A nanobody against bacterial GTP pyrophosphokinase

The target is GTP pyrophosphokinase from the Terrabacteria group of bacteria, and the sequence shown may be only one domain of it. Enzymes of this family make the nucleotide alarm signal (p)ppGpp. The binder is a nanobody of 115 residues, and both chains are numbered sequentially from their first residue.

Target sequence: MINTKLTRKAMVIAYNAHMGQFDKASVPYIYHPIHIAEEMDDEVSCIVALLHDVVEDTSVTFTDLEKEFPKEVIEALKLLTHGDGVNYMEYIENIKSNEIATKVKIGDLKHNMDTSRLDIITDEDLIRKEKYKRSLEILES
Starting nanobody: QVQLVESGGALVQPGGSLRLSCAASGFILRYYAIRWYRQAPGKEREWVAGMKPGGDKTSYEDSVKGRFTISRDDARNTVYLQMNSLKPEDTAVYYCNVRLPDGYWGQGTQVTVSS

Co-folded model of the target and the binder:
């Protein structure tokens, strides 16, 4: 992972925000944003990958993050945060407007689609995987 | 094993009230963002209400604001949806959802508002 003052700050924020949260395979949730960040090739994309679920799924707010990170990071995070009541495919389409958000979302979708991480694959998992596959097609077009 | 089990759905008259429950097992509910969704026949599932981890930030879809209240009992590992002033338009199957175990859903509970 790219190691800078800002990526270390993002890591600490993401770790604390996701504390006590686990993925479907009972792995600490922080592994997911770290995995995506490991695949990023620049500082801004790494920070955005680390923080991409923080506002959506924790008590951390954009106001909190605006104090610590440049506007470029905040703009990408706002696109990556799926607002309540927003149609999912519309949310995916809006991400296309930003190269950083697109790159991070592609990594997010690929990691979420990796069913080899699961001991048991349910019908719900397969339905979700199809939604993610369609979303990747949109973002990679 | 993570489970979400909704209960409390019933047939009620317009203007009535119900409280739905969503009991969680296999994880500590207070650490997760919890959402209620509903799905009417022939329609897409729609978001109704949400609660951030820690329980102090709640949000509501405009059509239910002021009538529905989301709450949580950490000791029982359960989230509630108090539904007041029910209308025929509220007729749906209600689901609770946790995103971070990637889209865990309960089986749903039927709410029917009819005279």
């Amino acid at each position: 992972m790219i190691n800078t003052k800002l990526t270390r700050k993002a890591m600490v924020i993401a770790y604390n925000a996701h504390m006590g949260q686990f993925d479907k395979a009972s792995v600490p949730y922080i592994y997911h944003p770290i995995h995506i960040a490991e695949e990023m090739d620049d500082e801004v994309s790494c920070i955005v990958a680390l923080l991409h679920d923080v506002v959506e799924d924790t008590s951390v707010t954009f106001t909190d993050l605006e104090k610590e990170f440049p506007k470029e990071v905040i703009e990408a995070l706002k696109l990556l945060t799926h607002g309540d009541g927003v149609n999912y495919m519309e949310y995916i389409e809006n991400i296309k407007s930003n190269e950083i958000a697109t790159k991070v979302k592609i990594g997010d979708l690929k990691h979420n689609m990796d069913t080899s991480r699961l001991d048991i694959i349910t019908d719900e998992d397969l339905i979700r995987k199809e939604k993610y596959k369609r979303s990747l097609e949109i973002l990679e077009s | 094993q993570v489970q979400l089990v909704e209960s409390g759905g019933a047939l009620v008259q317009p203007g009535g009230s119900l409280r739905l429950s969503c009991a969680a097992s296999g994880f500590i509910l207070r650490y997760y963002a919890i959402r209620w969704y509903r799905q009417a026949p022939g329609k897409e599932r729609e978001w109704v209400a949400g609660m951030k981890p820690g329980g102090d930030k709640t949000s509501y879809e405009d059509s239910v604001k002021g009538r529905f209240t989301i709450s949580r009992d950490d000791a029982r590992n359960t989230v509630y949806l108090q539904m007041n002033s029910l209308k025929p338009e509220d007729t749906a199957v209600y689901y609770c959802n946790v995103r971070l175990p990637d889209g865990y859903w309960g089986q749903g509970t039927q709410v029917t508002v009819s005279s």

Structures and binding outcomes alike are computed here; none of them has been measured.

The site on the target is built mostly from three loops: Met19 to Lys24, Val55 to Val60, and His82 to Gly85. Helices add Tyr29, Asn112, Glu124, Asp125, Arg128 and Tyr132. Much of this surface is acidic, notably Asp23, Glu56, Asp57 and Asp84, while Lys24 and Arg128 supply positive charge.

In the starting model, the nanobody's CDR1 places Tyr31 on target Gly20, with a backbone hydrogen bond to Gln21. Tyr32 packs on Gln21, and its side chain bonds to the backbone of Phe22. Arg35 bonds to the backbone of Glu56 and forms a salt bridge with Asp84, beside framework Trp47, which packs on Asp84 and Gly85. In CDR2, the Lys52 side chain bonds to the backbones of Val55 and Glu56, and Pro53 packs on Asp57 and Thr58. In CDR3, Arg99 pairs with Glu56, Leu100 packs on Tyr29 and Asp57, Asp102 meets Arg128, and Tyr104 packs on Lys24.

Each round applies its substitutions to the parent, meaning the best design so far.

Problem 1. The round combines p.Ala33Leu+p.Lys52Asp+p.Arg99Gln+p.Leu100Phe, covering all three CDRs. Two positive side chains go, one of them replaced by an acid. What happens to binding?

Solution. The combination is predicted to impair binding severely, so the parent stays. Lys52 had bonded to the loop backbone at Val55 and Glu56, Arg99 had paired with Glu56, and Leu100 had packed on Tyr29 and Asp57; Ala33 had only grazed Glu56 and Asp57. The model finds no dependable placement for the replacements. Losing positive charge before an acidic surface may be part of the reason, but the four effects cannot be separated.

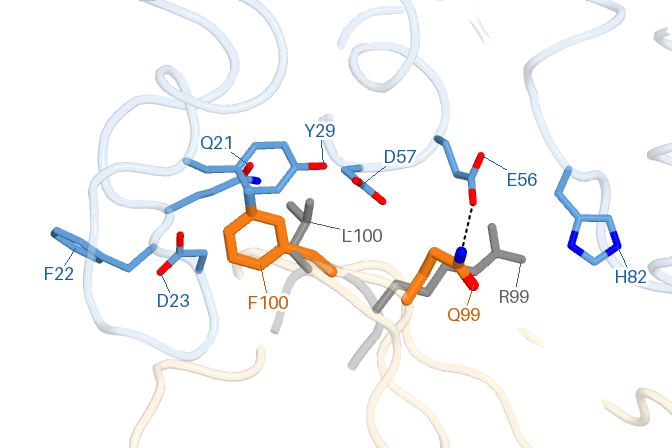
p.Arg99Gln and p.Leu100Phe, with the old side chains in gray, the new ones in orange and target residues including Gln21, Tyr29, Glu56 and Asp57 in blue. Here and below, any dashes link polar atoms that lie close in one sampled model; the description keeps to bonds found in a majority of the models.

Problem 2. Now the parent takes p.Tyr31Phe+p.Arg35Gly in CDR1 and p.Leu100Ile in CDR3. One hydroxyl goes, one charged side chain disappears, and one aliphatic residue replaces another. Stronger or weaker?

Solution. The modelled interaction gets much weaker, and the parent is kept. Tyr31 had packed on Gly20, Arg35 had held the Glu56 backbone and Asp84, and Leu100 had covered Tyr29 and Asp57. None of the three new residues is placed with confidence. Glycine has no side chain with which to replace the charge of Arg35, a likely contributor, though the round does not isolate it.

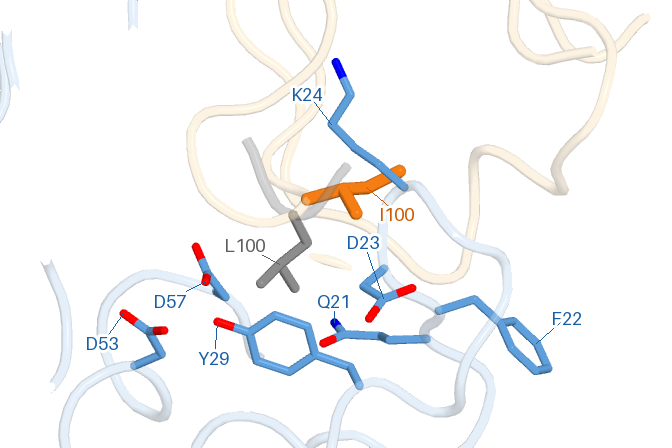
p.Leu100Ile beside target residues including Gln21, Phe22, Tyr29 and Asp57.

Problem 3. The substitutions are p.Tyr31Ile in CDR1, p.Pro53Ile in CDR2 and p.Tyr104Arg in CDR3. Two put a branched aliphatic side chain at the edge of the site, and the third adds a positive charge. How does the design fare?

Solution. Predicted binding is greatly reduced, and the parent remains. Before the change, Tyr31 packed on Gly20, Pro53 on Asp57 and Thr58, and Tyr104 on Lys24. Afterwards the model gives no reliable pose. Arg104 would bring positive charge towards Lys24, which may repel it; the two isoleucines could matter as well.

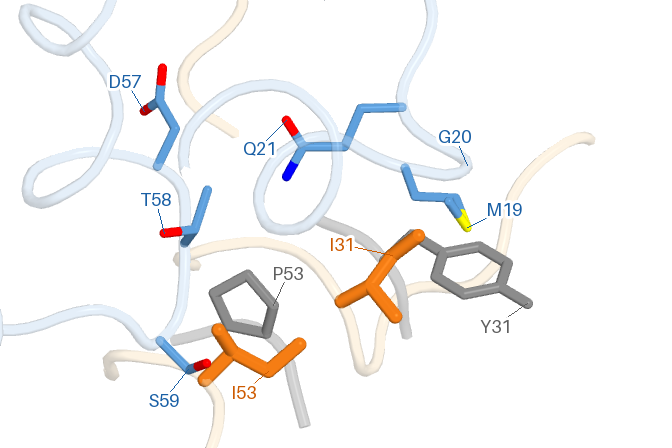
p.Tyr31Ile and p.Pro53Ile near target residues including Gly20, Gln21, Asp57 and Thr58.

Problem 4. This round joins p.Tyr31His+p.Ala33Val in CDR1 with p.Pro101Leu in CDR3. A ring shrinks, a small side chain grows, and a proline gives way to a flexible aliphatic residue. What is the result?

Solution. The trio is predicted to improve binding and becomes the new parent. His31 keeps the packing on Gly20 and the backbone bond to Gln21. Val33 now packs on Asp57, which Ala33 only brushed, and Leu101 lightly touches Phe22, Asp23 and Lys24. Lys52 also gains a bond to the backbone of Thr58, while Trp47 loses Gly85 and Pro53 loses Asp57. The larger Val33 may help by filling space, but the credit belongs to the group.

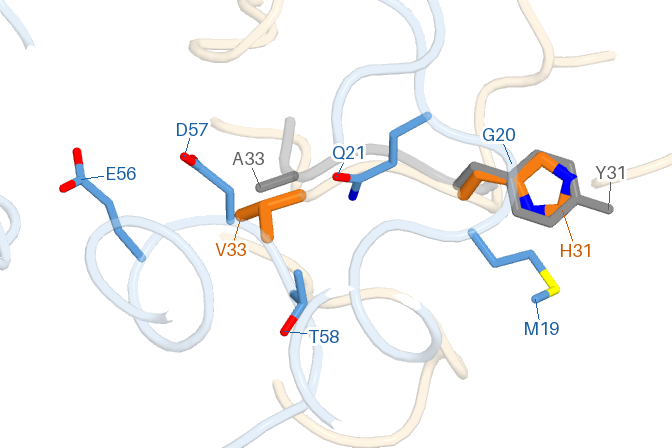
p.Tyr31His and p.Ala33Val against target residues including Gly20, Gln21, Glu56 and Asp57.

Problem 5. From the new parent, p.Lys52Leu+p.Leu100Met+p.Asp102Glu removes a charge in CDR2, swaps one hydrophobic residue for another, and lengthens an acid in CDR3. Does the parent change?

Solution. It does not: the round is predicted to weaken binding. Lys52 had bonded to the backbones of Val55 and Thr58, whereas Leu52 merely packs on Ser59. Met100 retains Gln21, Tyr29 and Asp57, and Glu102 retains the salt bridge to Arg128 and the bond to Tyr132. The clearest loss is therefore at position 52, where leucine cannot hydrogen-bond through its side chain, though no single substitution is proven responsible.

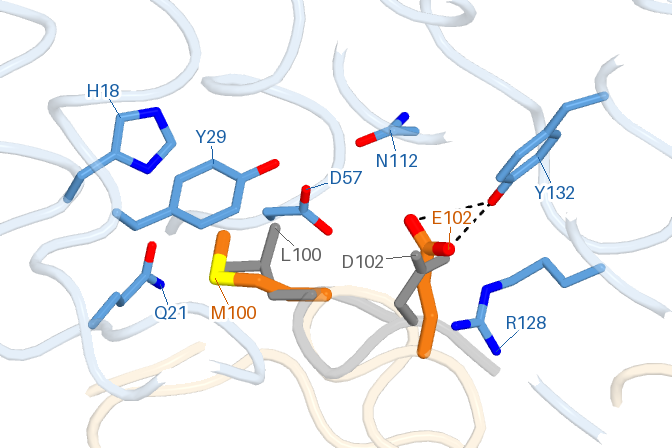
p.Leu100Met and p.Asp102Glu with target residues including Gln21, Tyr29, Arg128 and Tyr132.

Problem 6. A single substitution, p.Tyr32Asn, replaces a large aromatic residue in CDR1 with a small polar one. What does it cost or gain?

Solution. Predicted binding is essentially unchanged, and the parent stays. Tyr32 packed on Gln21 and bonded to the backbone of Phe22; Asn32 just grazes Gln21. The contacts suggest a loss that the prediction does not show, so Tyr32 perhaps contributes little here.

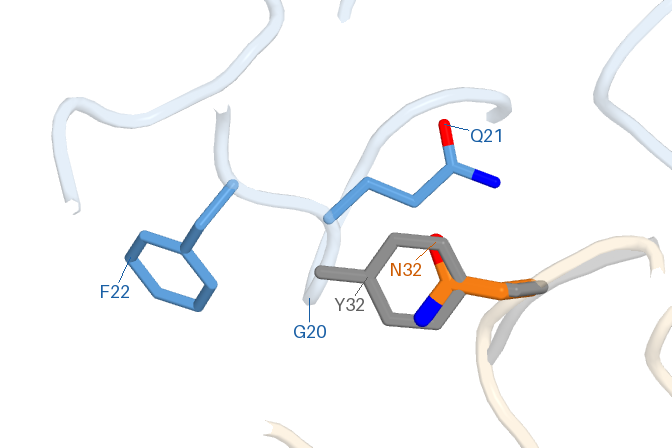
p.Tyr32Asn beside target residues Gly20, Gln21 and Phe22.

Problem 7. In CDR3, p.Arg99Glu reverses a charge and changes nothing else. How does the interface respond?

Solution. The substitution is expected to reduce affinity, and the parent is retained. Arg99 had formed salt bridges with Asp53, Glu56 and Asp57; Glu99 instead sits near Glu56 with the same charge. New contacts appear elsewhere, including a bond from His31 to the backbone of Gly20 and one between the binder's Ser59 and Asp84, yet they do not make up the difference. Charge repulsion is the likely reason.

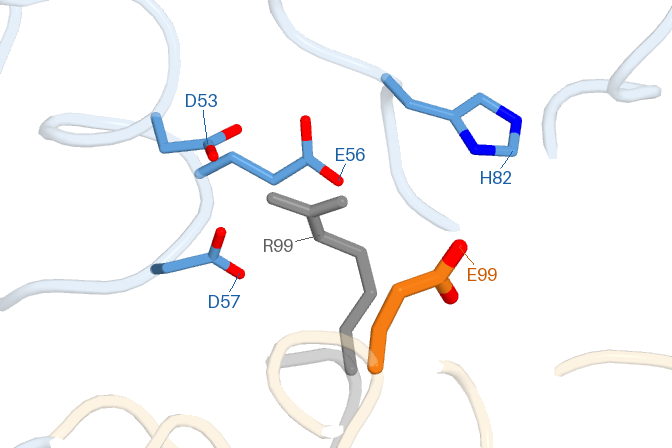
p.Arg99Glu near target residues Asp53, Glu56, Asp57 and His82.

Problem 8. The round applies p.Tyr32Phe in CDR1, p.Pro53Thr in CDR2 and p.Leu100Phe in CDR3. A hydroxyl leaves one loop, another enters the next, and an aromatic ring arrives in the third. What follows?

Solution. The modelled interaction gets weaker, so the parent holds. Phe32 packs on Gln21 and Phe22 but loses the bond to the Phe22 backbone. Thr53 gains hydrogen bonds to target Ser59 in place of packing on Thr58. Phe100 leaves Gln21, Tyr29 and Asp57 for Phe22 and Asp23, while Asp102 loses its salt bridge to Arg128. The bulkier ring at 100 may disturb CDR3, but the effects remain entangled.

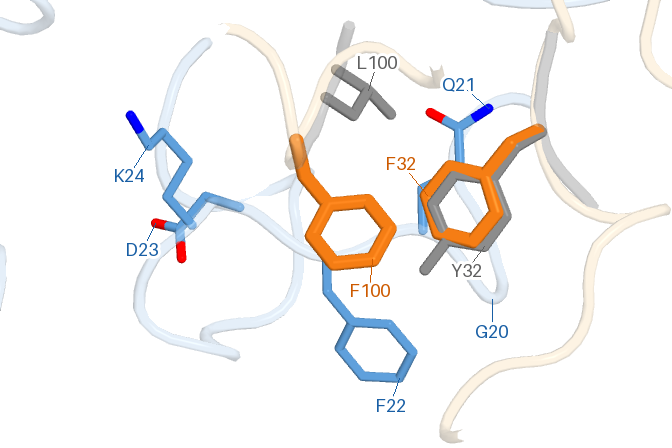
p.Tyr32Phe and p.Leu100Phe, with the old binder laid onto the new pose, near target residues including Gln21, Phe22 and Asp23.

Problem 9. Four substitutions come together: p.Val33Ile+p.Lys52Asn+p.Leu100Phe+p.Leu101Gln. They add bulk at two positions, remove a charge, and make one hydrophobic side chain polar. Better or worse?

Solution. Much worse: the set is predicted to impair binding strongly, and the parent stands. Val33 had packed on Asp57, Lys52 had bonded to the Val55 and Thr58 backbones, and Leu100 had covered Gln21, Tyr29 and Asp57, with Leu101 close to Phe22, Asp23 and Lys24. The new residues have no trustworthy pose. Loss of the lysine charge could contribute, but the blame cannot be divided.

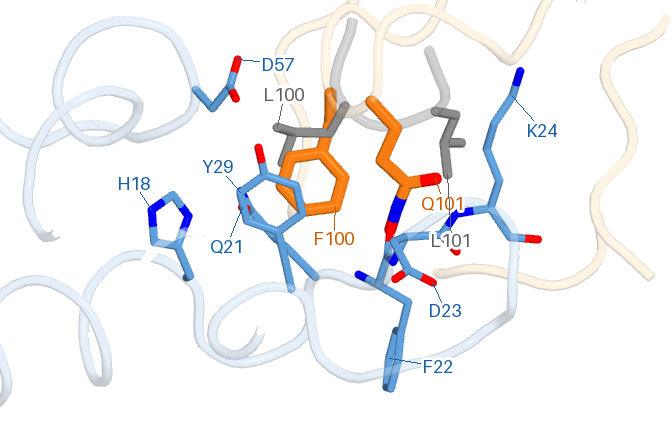
p.Leu100Phe and p.Leu101Gln with target residues including Gln21, Phe22, Lys24 and Tyr29.

Problem 10. Here p.His31Phe+p.Arg35Tyr in CDR1 accompany p.Pro53Trp in CDR2 and p.Leu100Ile in CDR3. Aromatic residues enter at three positions, one of them replacing a charge. What is the effect?

Solution. Predicted binding is reduced by a large margin, and the parent is unchanged. Phe31 and Ile100 preserve the contacts of the residues they replace. Tyr35, however, only skims Glu56 and Asp84, where Arg35 had a backbone bond and a salt bridge. Trp53 trades packing on Thr58 for a light touch on Ser59, and Lys52 loses its bond to Thr58. The missing charge at 35 is a plausible main cause, not an isolated one.

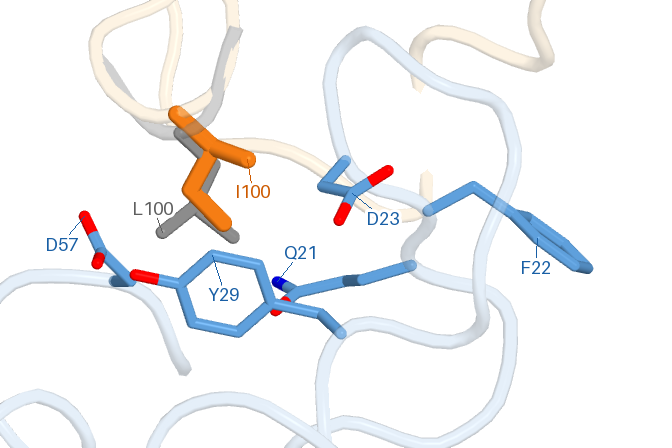
p.Leu100Ile against target residues including Gln21, Phe22, Tyr29 and Asp57.

Problem 11. The only substitution is p.Leu100Trp, a much larger aromatic side chain in the middle of CDR3. Does the added surface pay?

Solution. No; it is predicted to weaken binding, and the parent stays. Trp100 keeps Gln21, Tyr29 and Asp57 and even adds Phe22. More contact does not mean a better prediction here, possibly because the large ring system fits poorly.

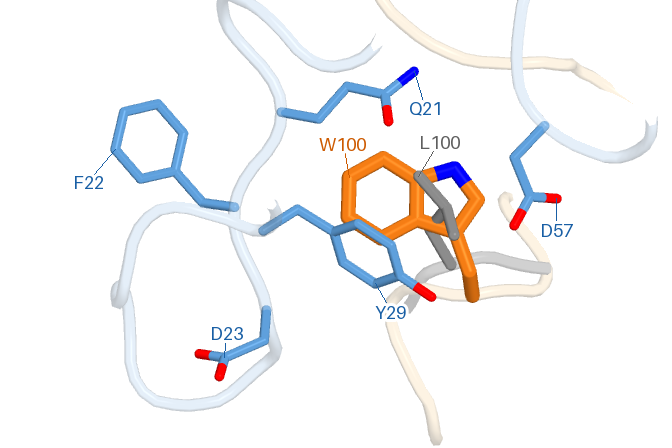
p.Leu100Trp beside target residues including Gln21, Phe22, Tyr29 and Asp57.

Problem 12. With p.Tyr32Val alone, a small aliphatic side chain replaces the CDR1 tyrosine. What changes?

Solution. Binding is predicted to stay about level, and the parent is kept. Val32 only brushes Gln21, without the packing or the bond to the Phe22 backbone that Tyr32 had. As with Asn32, the lost contacts carry little apparent weight.

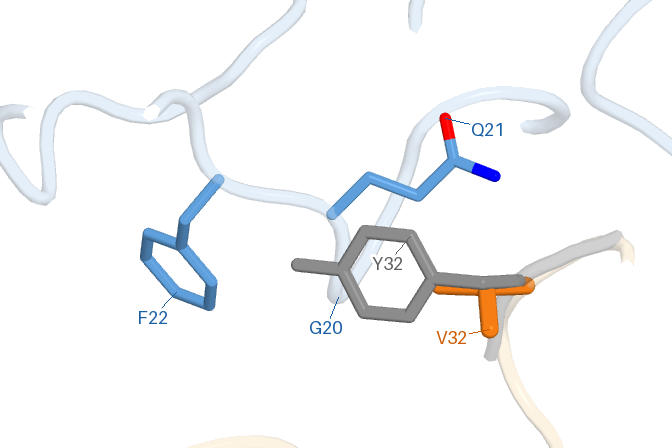
p.Tyr32Val near target residues Gly20, Gln21 and Phe22.

Problem 13. The parent receives p.Tyr32Lys+p.Leu101Gly+p.Asp102Ser. CDR1 gains a positive charge, while CDR3 loses a hydrophobic side chain and an acid. Where does this lead?

Solution. It is predicted to impair binding drastically, leaving the parent in place. Asp102 had formed a salt bridge with Arg128 and a bond to Tyr132, and Leu101 had lain near Phe22, Asp23 and Lys24. No convincing pose survives. Serine cannot replace the negative charge facing Arg128, which may explain part of the loss.

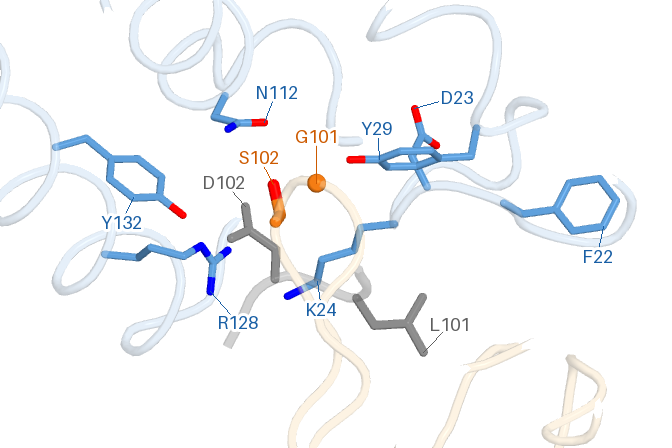
p.Leu101Gly and p.Asp102Ser with target residues including Lys24, Arg128 and Tyr132.

Problem 14. The round carries p.Ile28Thr+p.Ile34Met in CDR1, p.Gly55Asp in CDR2 and p.Leu101Phe in CDR3. Positions 28, 34 and 55 have no steady contact with the target in the parent. What does the set do?

Solution. It is predicted to strengthen binding and becomes the new parent. Phe101 packs on Asp23 and Lys24, where Leu101 made only light contact. Asp55 just reaches Ser59, and residues 28 and 34 still do not contact the target steadily. The larger aromatic side chain at 101 is the most visible gain, but the other three may share the credit.

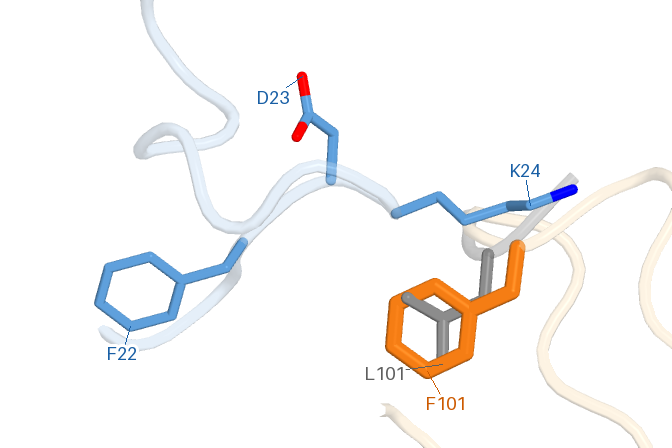
p.Leu101Phe against target residues Phe22, Asp23 and Lys24.

Problem 15. On this parent, p.Leu100Ile moves a branch of the side chain and leaves its size and hydrophobic character almost the same. Does so small a change register?

Solution. Yes: it is expected to enhance affinity, and the design becomes the parent. Ile100 packs on Gln21, Tyr29 and Asp57 exactly as Leu100 did, so the listed contacts do not explain the gain. Since the substitution is alone, the predicted benefit is its own, at least in this background.

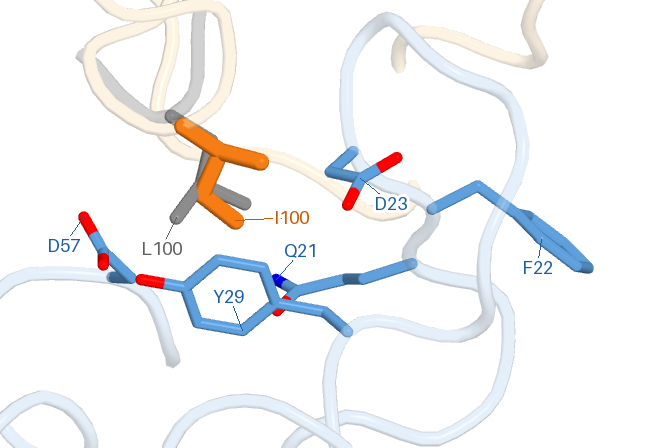
p.Leu100Ile with target residues including Gln21, Phe22, Tyr29 and Asp57.

This last parent is the best design overall, predicted to bind far better than the starting nanobody.

Final nanobody: QVQLVESGGALVQPGGSLRLSCAASGFTLRHYVMRWYRQAPGKEREWVAGMKPGDDKTSYEDSVKGRFTISRDDARNTVYLQMNSLKPEDTAVYYCNVRIFDGYWGQGTQVTVSS

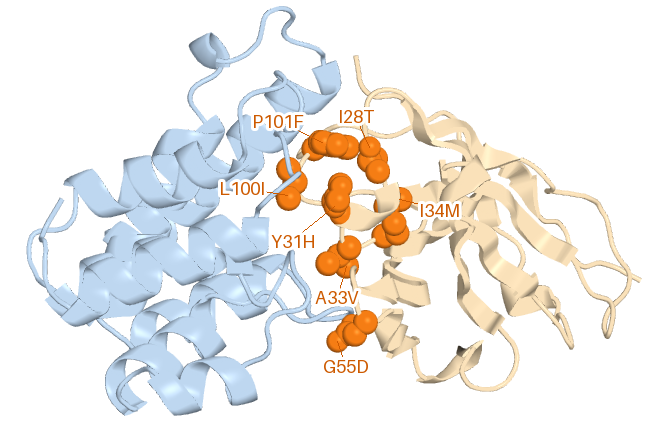
The whole final complex, with the target in pale blue, the binder in pale orange and the side chains that differ from the start as orange spheres.

What does this target want from a binder? The predictions favor positive charge facing its acidic loops. Arg99 is the best supported case, since Glu99 alone weakens the prediction. Arg35 and Lys52 look similar, because every round that replaces either one fares worse, though always alongside other substitutions. Asp102 suits the opposite patch, at Arg128 and Tyr132; Ser102 and Glu102 appear only in losing groups, even though Glu102 keeps the main contacts.

Position 100 favors a compact aliphatic side chain. Isoleucine beats leucine when tested alone, tryptophan alone does worse, and phenylalanine appears only in losing groups. Next to it, position 101 seems to favor a hydrophobic residue: leucine and then phenylalanine arrive in improving groups, glutamine and glycine in losing ones. His31 and Val33 also arrive in an improving group, and Pro53 is best left alone on present evidence. Position 32 is tolerant, as asparagine and valine leave the prediction level.

The things to avoid are acid beside Glu56, loss of the charged anchors, and a bulky aromatic at 100, even one that adds contacts.